Interviewer: The target is a putative pre-16S rRNA nuclease from unclassified Spirochaetota, or possibly one domain of it: MSACYTNREVYTMPDDVIYHGRYVGIDVGDSRVGVSISDENKTIAFPLAVIERENNSYGFNQIKKLLNEKTIDAFVVGLPVRSDGTLGKQGEKVKKYFNSLKEYFNVEVISWDERYTTVIAKKSLLETRSKLEKRKKAVDDIAAQIILQSYLDHINKK

The starting design is an 81-residue minibinder: QKSVYEEFFEIAGDFISEESREAFKKIFELLEENDPSNDEEIKEYLKKLPNFEIVSFAFFVRYEYGKEKAERILDLFDSIQ

Predicted starting complex, target first:
Amino acid sequence: MSACYTNREVYTMPDDVIYHGRYVGIDVGDSRVGVSISDENKTIAFPLAVIERENNSYGFNQIKKLLNEKTIDAFVVGLPVRSDGTLGKQGEKVKKYFNSLKEYFNVEVISWDERYTTVIAKKSLLETRSKLEKRKKAVDDIAAQIILQSYLDHINKK
Amino acid sequence: QKSVYEEFFEIAGDFISEESREAFKKIFELLEENDPSNDEEIKEYLKKLPNFEIVSFAFFVRYEYGKEKAERILDLFDSIQ
């Protein structure tokens, strides 16, 4: 797969080095997986797809097709950590998905604790998400977008 | 020297439709005026845009201008939903 840049750090490198890979955000739900993708400079997250979970191998193949010839530096998988710091049952399911993803793509996979979302990004996107959920539209896309954007914000600033 | 909307279009690439670009350009211009009386006009342009483009745009506004302008955009977006 031409998308493999293993062990690459997220930091912007000096002018003469081209690190134009994208990050892919993953929101693991019970029945569906939300997928988002960044620009090549890892600044802004965009929604990409919602994939059915029934068969991970099939879903991974769909993700691979969507990523096509794009260079991918890492997957960022949202990890639902409870307020007491434990993973709980949902978190353990996400960890299993994480490991399968890593095996299938052979690309770096980053677990991202959703508690580290910045206050402004979380507030702004959660209100939008709540309204879209009430209208049963694009919920999983936005969740994956929020996950990825919060990671991008973290690595690009203080 | 590139304008802010040109930077957005470069970053967004194919994720922003050609049809959406004129509306975003107008929204950027109105947003830079920093005049609340423009809110109704901004809302009319937001209505022409797909929801997923508006969410990505709000992130870019936050990145470029800061949280206050991003919150304004999200509040206006919320009001047309």

Where does it sit?

Designer: Its first and fourth helices cover a largely hydrophobic stretch of the target, Ile44 to Pro47. The fourth also reaches the target helix carrying Gln145, Gln149 and Asp153. All structures and binding changes here are computed predictions rather than measurements.

Interviewer: Is weaker binding predicted for the binder swap Leu74→Glu?

Designer: Yes, far weaker binding is predicted. Leu74, in the fifth helix, brushes target Ser124 and Thr128. A charge may be unwelcome there, but the variant cannot be placed reliably. The starting design remains our baseline.

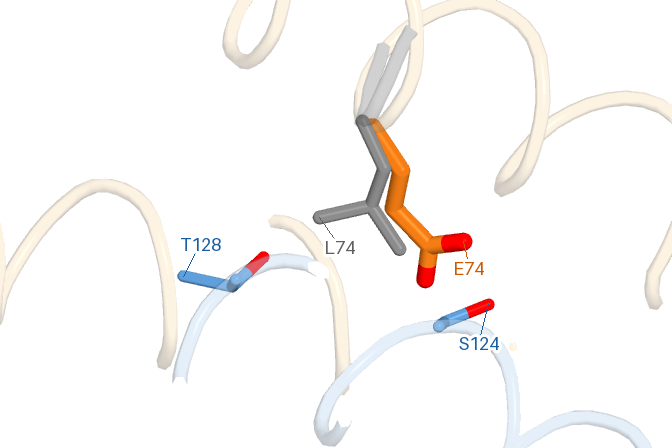
Leu74→Glu near target Ser124 and Thr128, with the old side chain gray, the new orange and target residues blue. The close-ups each come from a single predicted structure, whose polar contacts are dashed; the text follows the consensus of the predictions, so the two can differ.

Interviewer: Is Phe15→Ile likely to harm binding?

Designer: Yes, likely severely. This loop phenylalanine rests against target Ile37 and Phe46. Branched isoleucine may fit poorly, though there is no dependable pose to check.

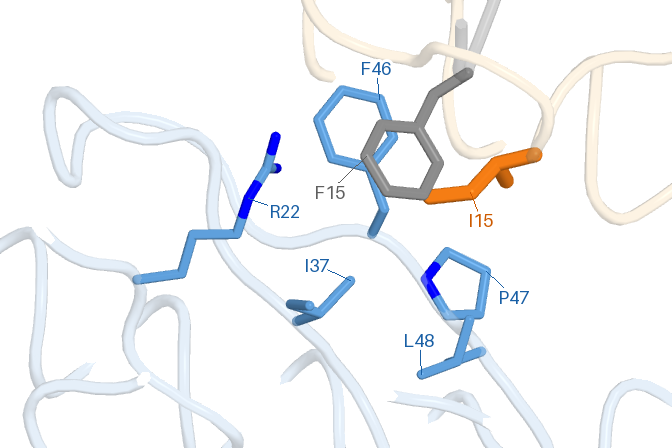
Phe15→Ile near target Ile37 and Phe46.

Interviewer: Should I expect Phe59→Ile/Phe77→His to boost binding?

Designer: No, expect a decline. The binder docks differently. Its position 59, in the fourth helix, keeps target Gln145 but trades Leu125 and Gln149 for Pro47, Thr128 and Ile142. Its previously unengaged position 77 meets target Asp39, Ile44 and Phe46. Neither swap can be blamed alone.

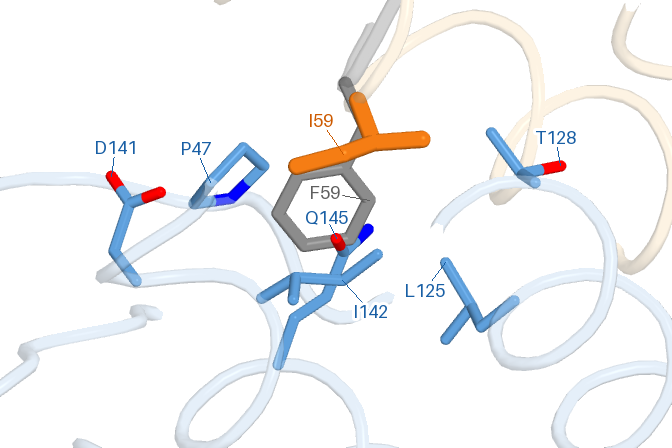
Phe59→Ile near target Pro47, Ile142 and Gln145.

Interviewer: Does Phe52→Arg leave binding unchanged?

Designer: No, predicted binding goes up. In the fourth helix, arginine keeps the ring's contact with target Pro47, adding a hydrogen bond to its backbone and a salt bridge to target Asp141. A long chain with a charged tip seems to serve both nonpolar and acidic neighbors. This becomes the baseline.

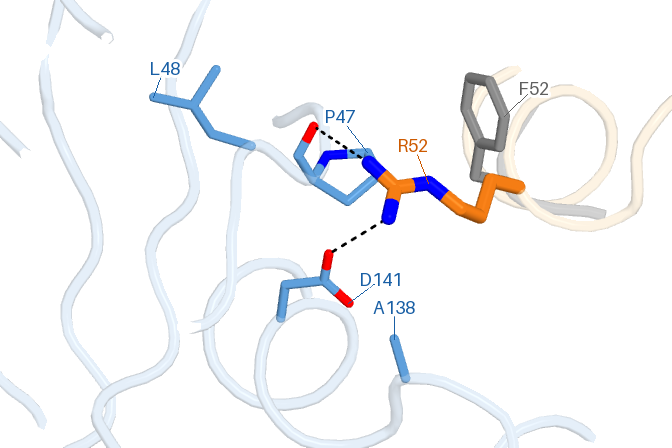
Phe52→Arg near target Pro47 and Asp141.

Interviewer: Would Asn51→Asp/Ser56→Leu be expected to bind better or worse than that?

Designer: Far worse, by prediction, with no trustworthy pose. In the baseline, Asn51 touches target Leu132, while Ser56 lies against target Phe46 and hydrogen-bonds to Gln145. Leucine's side chain cannot make that bond, but aspartate's charge could also matter.

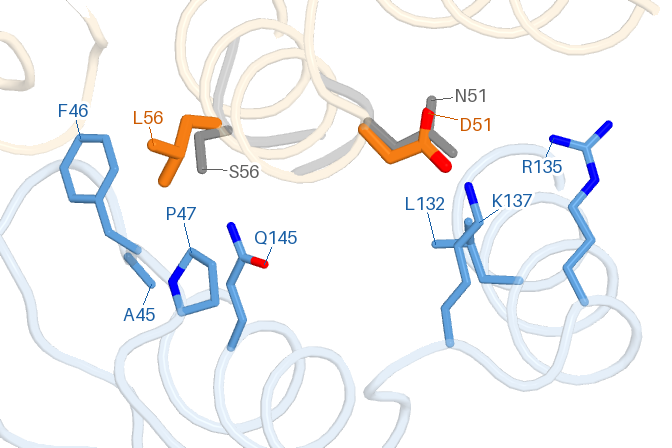
Asn51→Asp/Ser56→Leu near target Phe46, Leu132 and Gln145.

Interviewer: Is the Ile80→Leu variant predicted to be the better binder?

Designer: No, it is predicted to be comparable. Near the binder's end, isoleucine only grazes target Arg135 and leucine finds no lasting partner, so little seems at stake. The baseline keeps isoleucine.

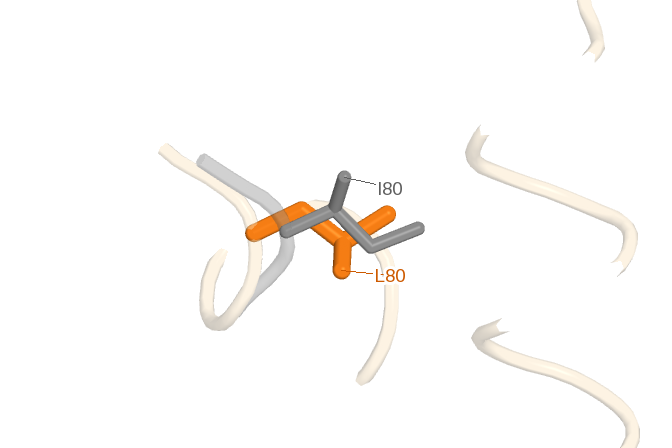
Ile80→Leu, with no target residue close enough to draw.

Interviewer: Would the Arg62→Tyr variant be expected to bind less well than the baseline?

Designer: Yes, much weaker binding is expected. This fourth-helix arginine forms a salt bridge with target Asp153. Neutral tyrosine instead leans on target Ile120 in a shifted pose, suggesting the charge pair helps position the binder.

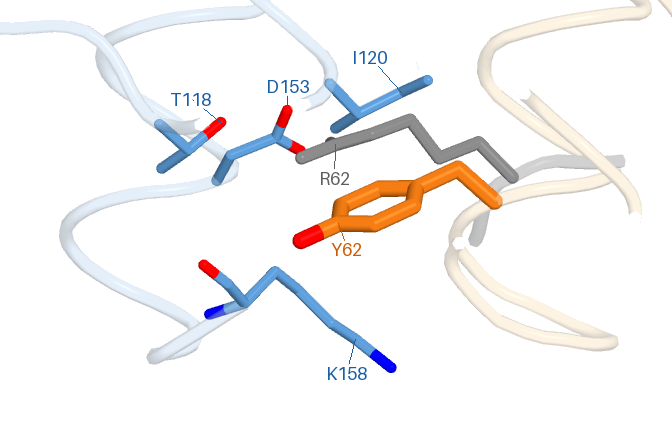
Arg62→Tyr near target Ile120 and Asp153.

Interviewer: Is Phe15→Ile/Ala70→Val likely to be harmful?

Designer: Yes, likely harmful. Phe15 touches target Ile37, Phe46 and Leu48 in this baseline; isoleucine retains only Phe46, and the pose shifts. Binder position 70 has no stable contact either way. The drop is milder than with Phe15→Ile alone, but the baseline differs too, so valine cannot take the credit.

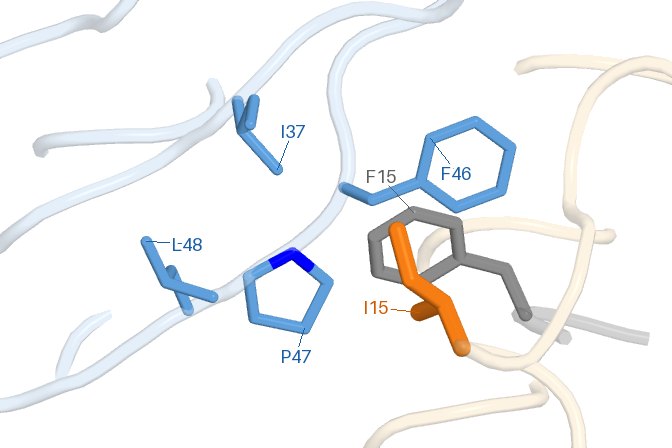
Phe15→Ile near target Ile37, Phe46 and Leu48.

Interviewer: Should I expect a boost from Ala12→Leu/Phe15→Leu?

Designer: No, expect a steep decline. Binder position 12, in the first helix, still meets target Phe46, but position 15 keeps only target Leu48, and the binder sits differently. Extra bulk at 12 or altered shape at 15 could be responsible.

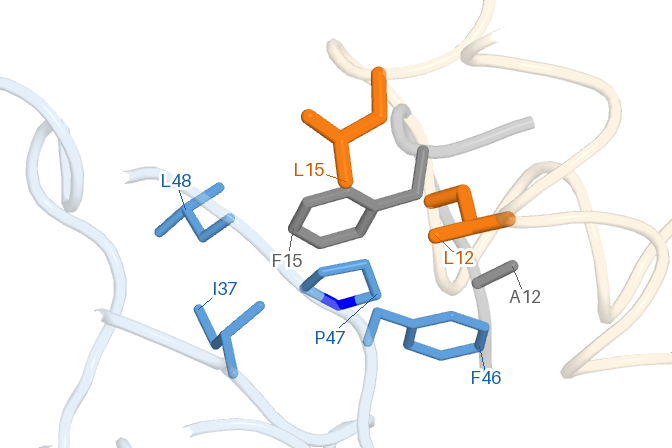
Ala12→Leu/Phe15→Leu near target Phe46 and Leu48.

Interviewer: Does Ala58→Ile/Lys67→Glu leave binding unchanged?

Designer: No, modelled binding rises. Neither original residue holds a target contact. Glu67, in the fifth helix, now lies against target Lys122 and hydrogen-bonds to Ser124's side chain and backbone, while Ile58 skims target Thr128. An acid plausibly suits that lysine and hydroxyl, though the swaps' contributions cannot be separated. Both enter the baseline.

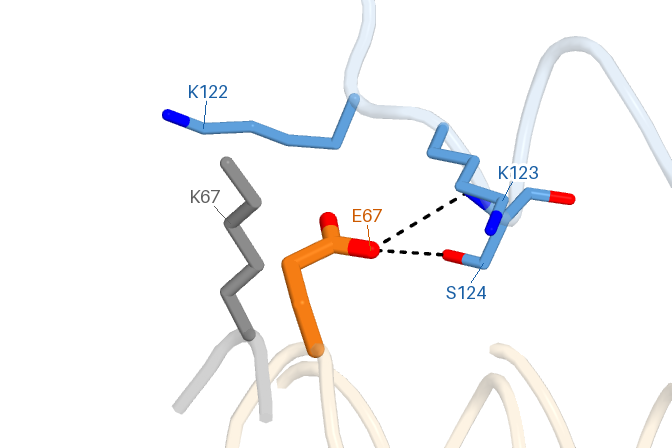
Lys67→Glu near target Lys122, Lys123 and Ser124.

Interviewer: Would Phe15→Ser be expected to bind better or worse than this baseline?

Designer: Better, the prediction says. Serine gives up target Ile37 and Leu48, keeps Phe46 and hydrogen-bonds to Pro47's backbone. Elsewhere, binder Phe8 gains contact with target Phe46, and binder Arg52 and Ser56 gain hydrogen bonds to target Gln145 and Ala45, respectively. A small polar residue may let the surrounding interface settle. It is carried forward.

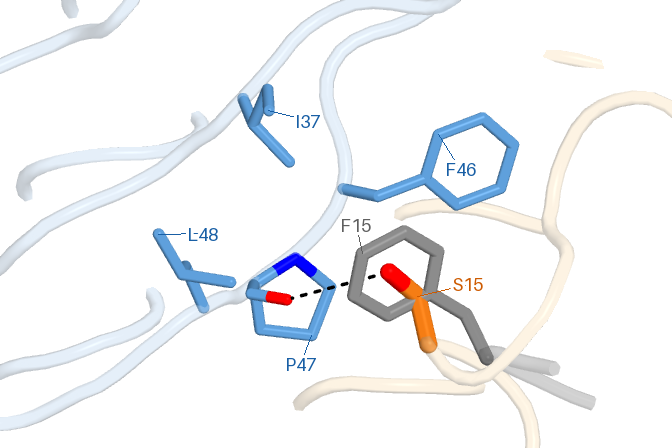
Phe15→Ser near target Phe46 and Pro47.

Interviewer: Is the Ala12→Val variant predicted to bind better still?

Designer: No, it is predicted to be far worse. Alanine nestles against target Phe46, whereas valine has no steady partner. The pose shifts, and binder Phe8 and Ser15 lose that ring too. There is probably little room beyond a methyl group.

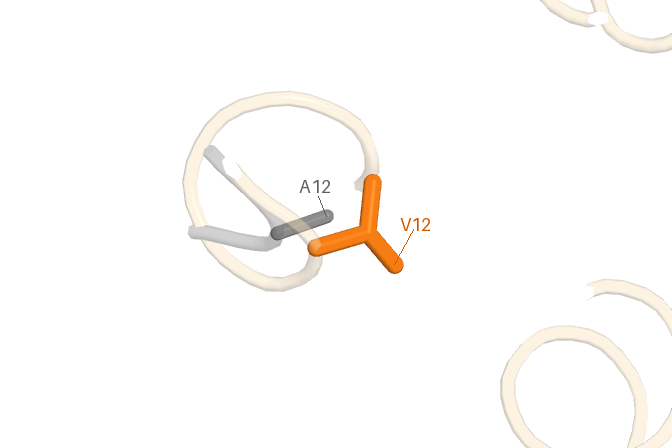
Ala12→Val, with no target residue close enough to draw.

Interviewer: Is weaker binding expected with Val55→Tyr?

Designer: Yes, a large loss is predicted. This fourth-helix valine fits against target Thr128 and Ile142. Tyrosine may overfill the space, though no reliable pose emerges to confirm it.

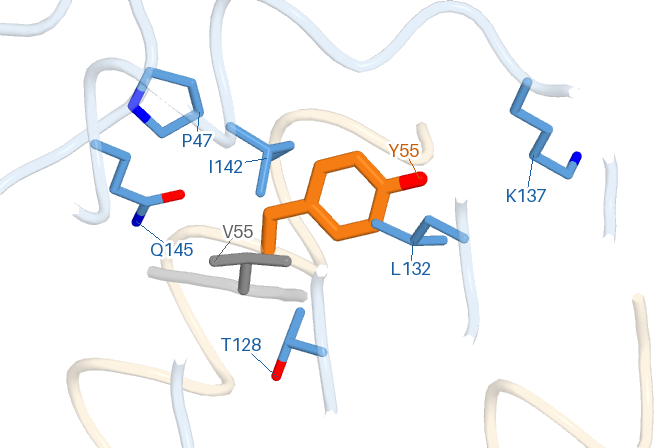
Val55→Tyr near target Thr128 and Ile142.

Interviewer: Is Arg62→Tyr likely to be harmful on the current baseline?

Designer: Yes, likely very harmful. Arginine now touches target Lys122 besides pairing with Asp153, and the tyrosine variant has no convincing placement. Losing the salt bridge is again a plausible cause.

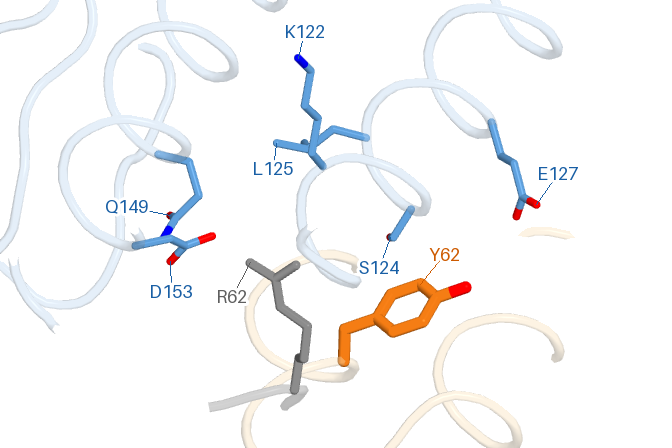
Arg62→Tyr near target Lys122 and Asp153.

Interviewer: Should I expect Leu74→Arg to boost binding?

Designer: No, expect a sharp fall. Leucine rests on target Ser124 and Thr128; arginine meets target Phe46 instead, in a shifted pose that costs binder Phe8, Ile11 and Ser15 contacts. With both charges faring badly, this position appears to prefer a nonpolar residue.

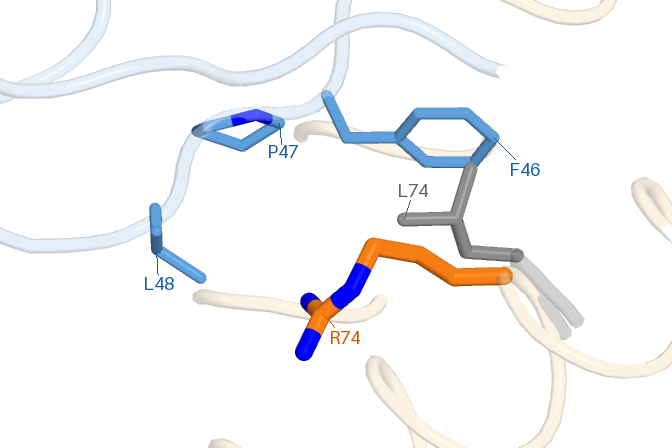
Leu74→Arg with target Phe46, Pro47 and Leu48.

Interviewer: Does Phe59→Met leave binding unchanged?

Designer: No, predicted binding drops greatly. The ring spans target Ile44, Leu125, Gln145, Ile146 and Gln149, while methionine keeps only Gln149. A flexible hydrophobic chain apparently cannot replace that broad face.

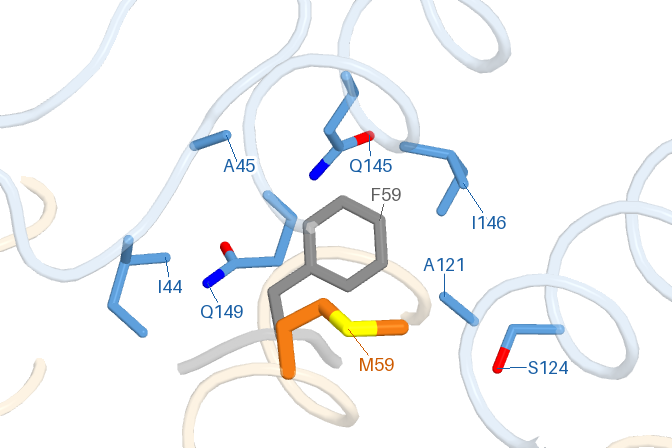
Phe59→Met near target Ile44, Gln145, Ile146 and Gln149.

Interviewer: Which design comes out best overall?

Designer: The one carrying Phe15→Ser/Phe52→Arg/Ala58→Ile/Lys67→Glu, with a confidently modelled interface and far better predicted binding than the start: QKSVYEEFFEIAGDSISEESREAFKKIFELLEENDPSNDEEIKEYLKKLPNREIVSFIFFVRYEYGEEKAERILDLFDSIQ

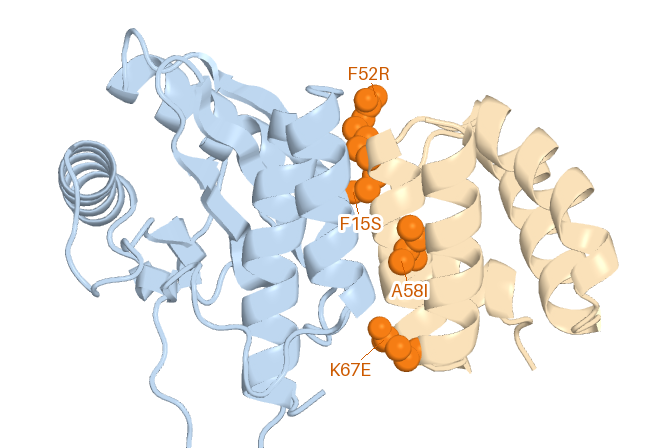
The final complex, with the target pale blue, the binder pale orange and the changed side chains as orange spheres.

Interviewer: So what does this target want from a binder?

Designer: The predictions favor a closely fitted, mostly nonpolar core. Binder Phe8, Ile11 and a small Ala12 gather around target Phe46, while the binder's aromatic Phe59 links target Ile44 to the neighboring helices. A compact Val55 and an uncharged Leu74 on the binder cover target Thr128.

They also favor polar residues with specific partners: serines at 15 and 56 for the backbone of target Pro47 and Ala45, arginine at 52 beside target Asp141, and arginine at 62 paired with target Asp153. Glutamate at 67 appears to suit target Lys122 and Ser124, though it is seen only alongside binder Ile58.

The predictions argue against extra bulk at binder positions 12 and 55, isoleucine or leucine at 15, either charge at 74, and giving up the ring at 59 or the salt bridge at 62.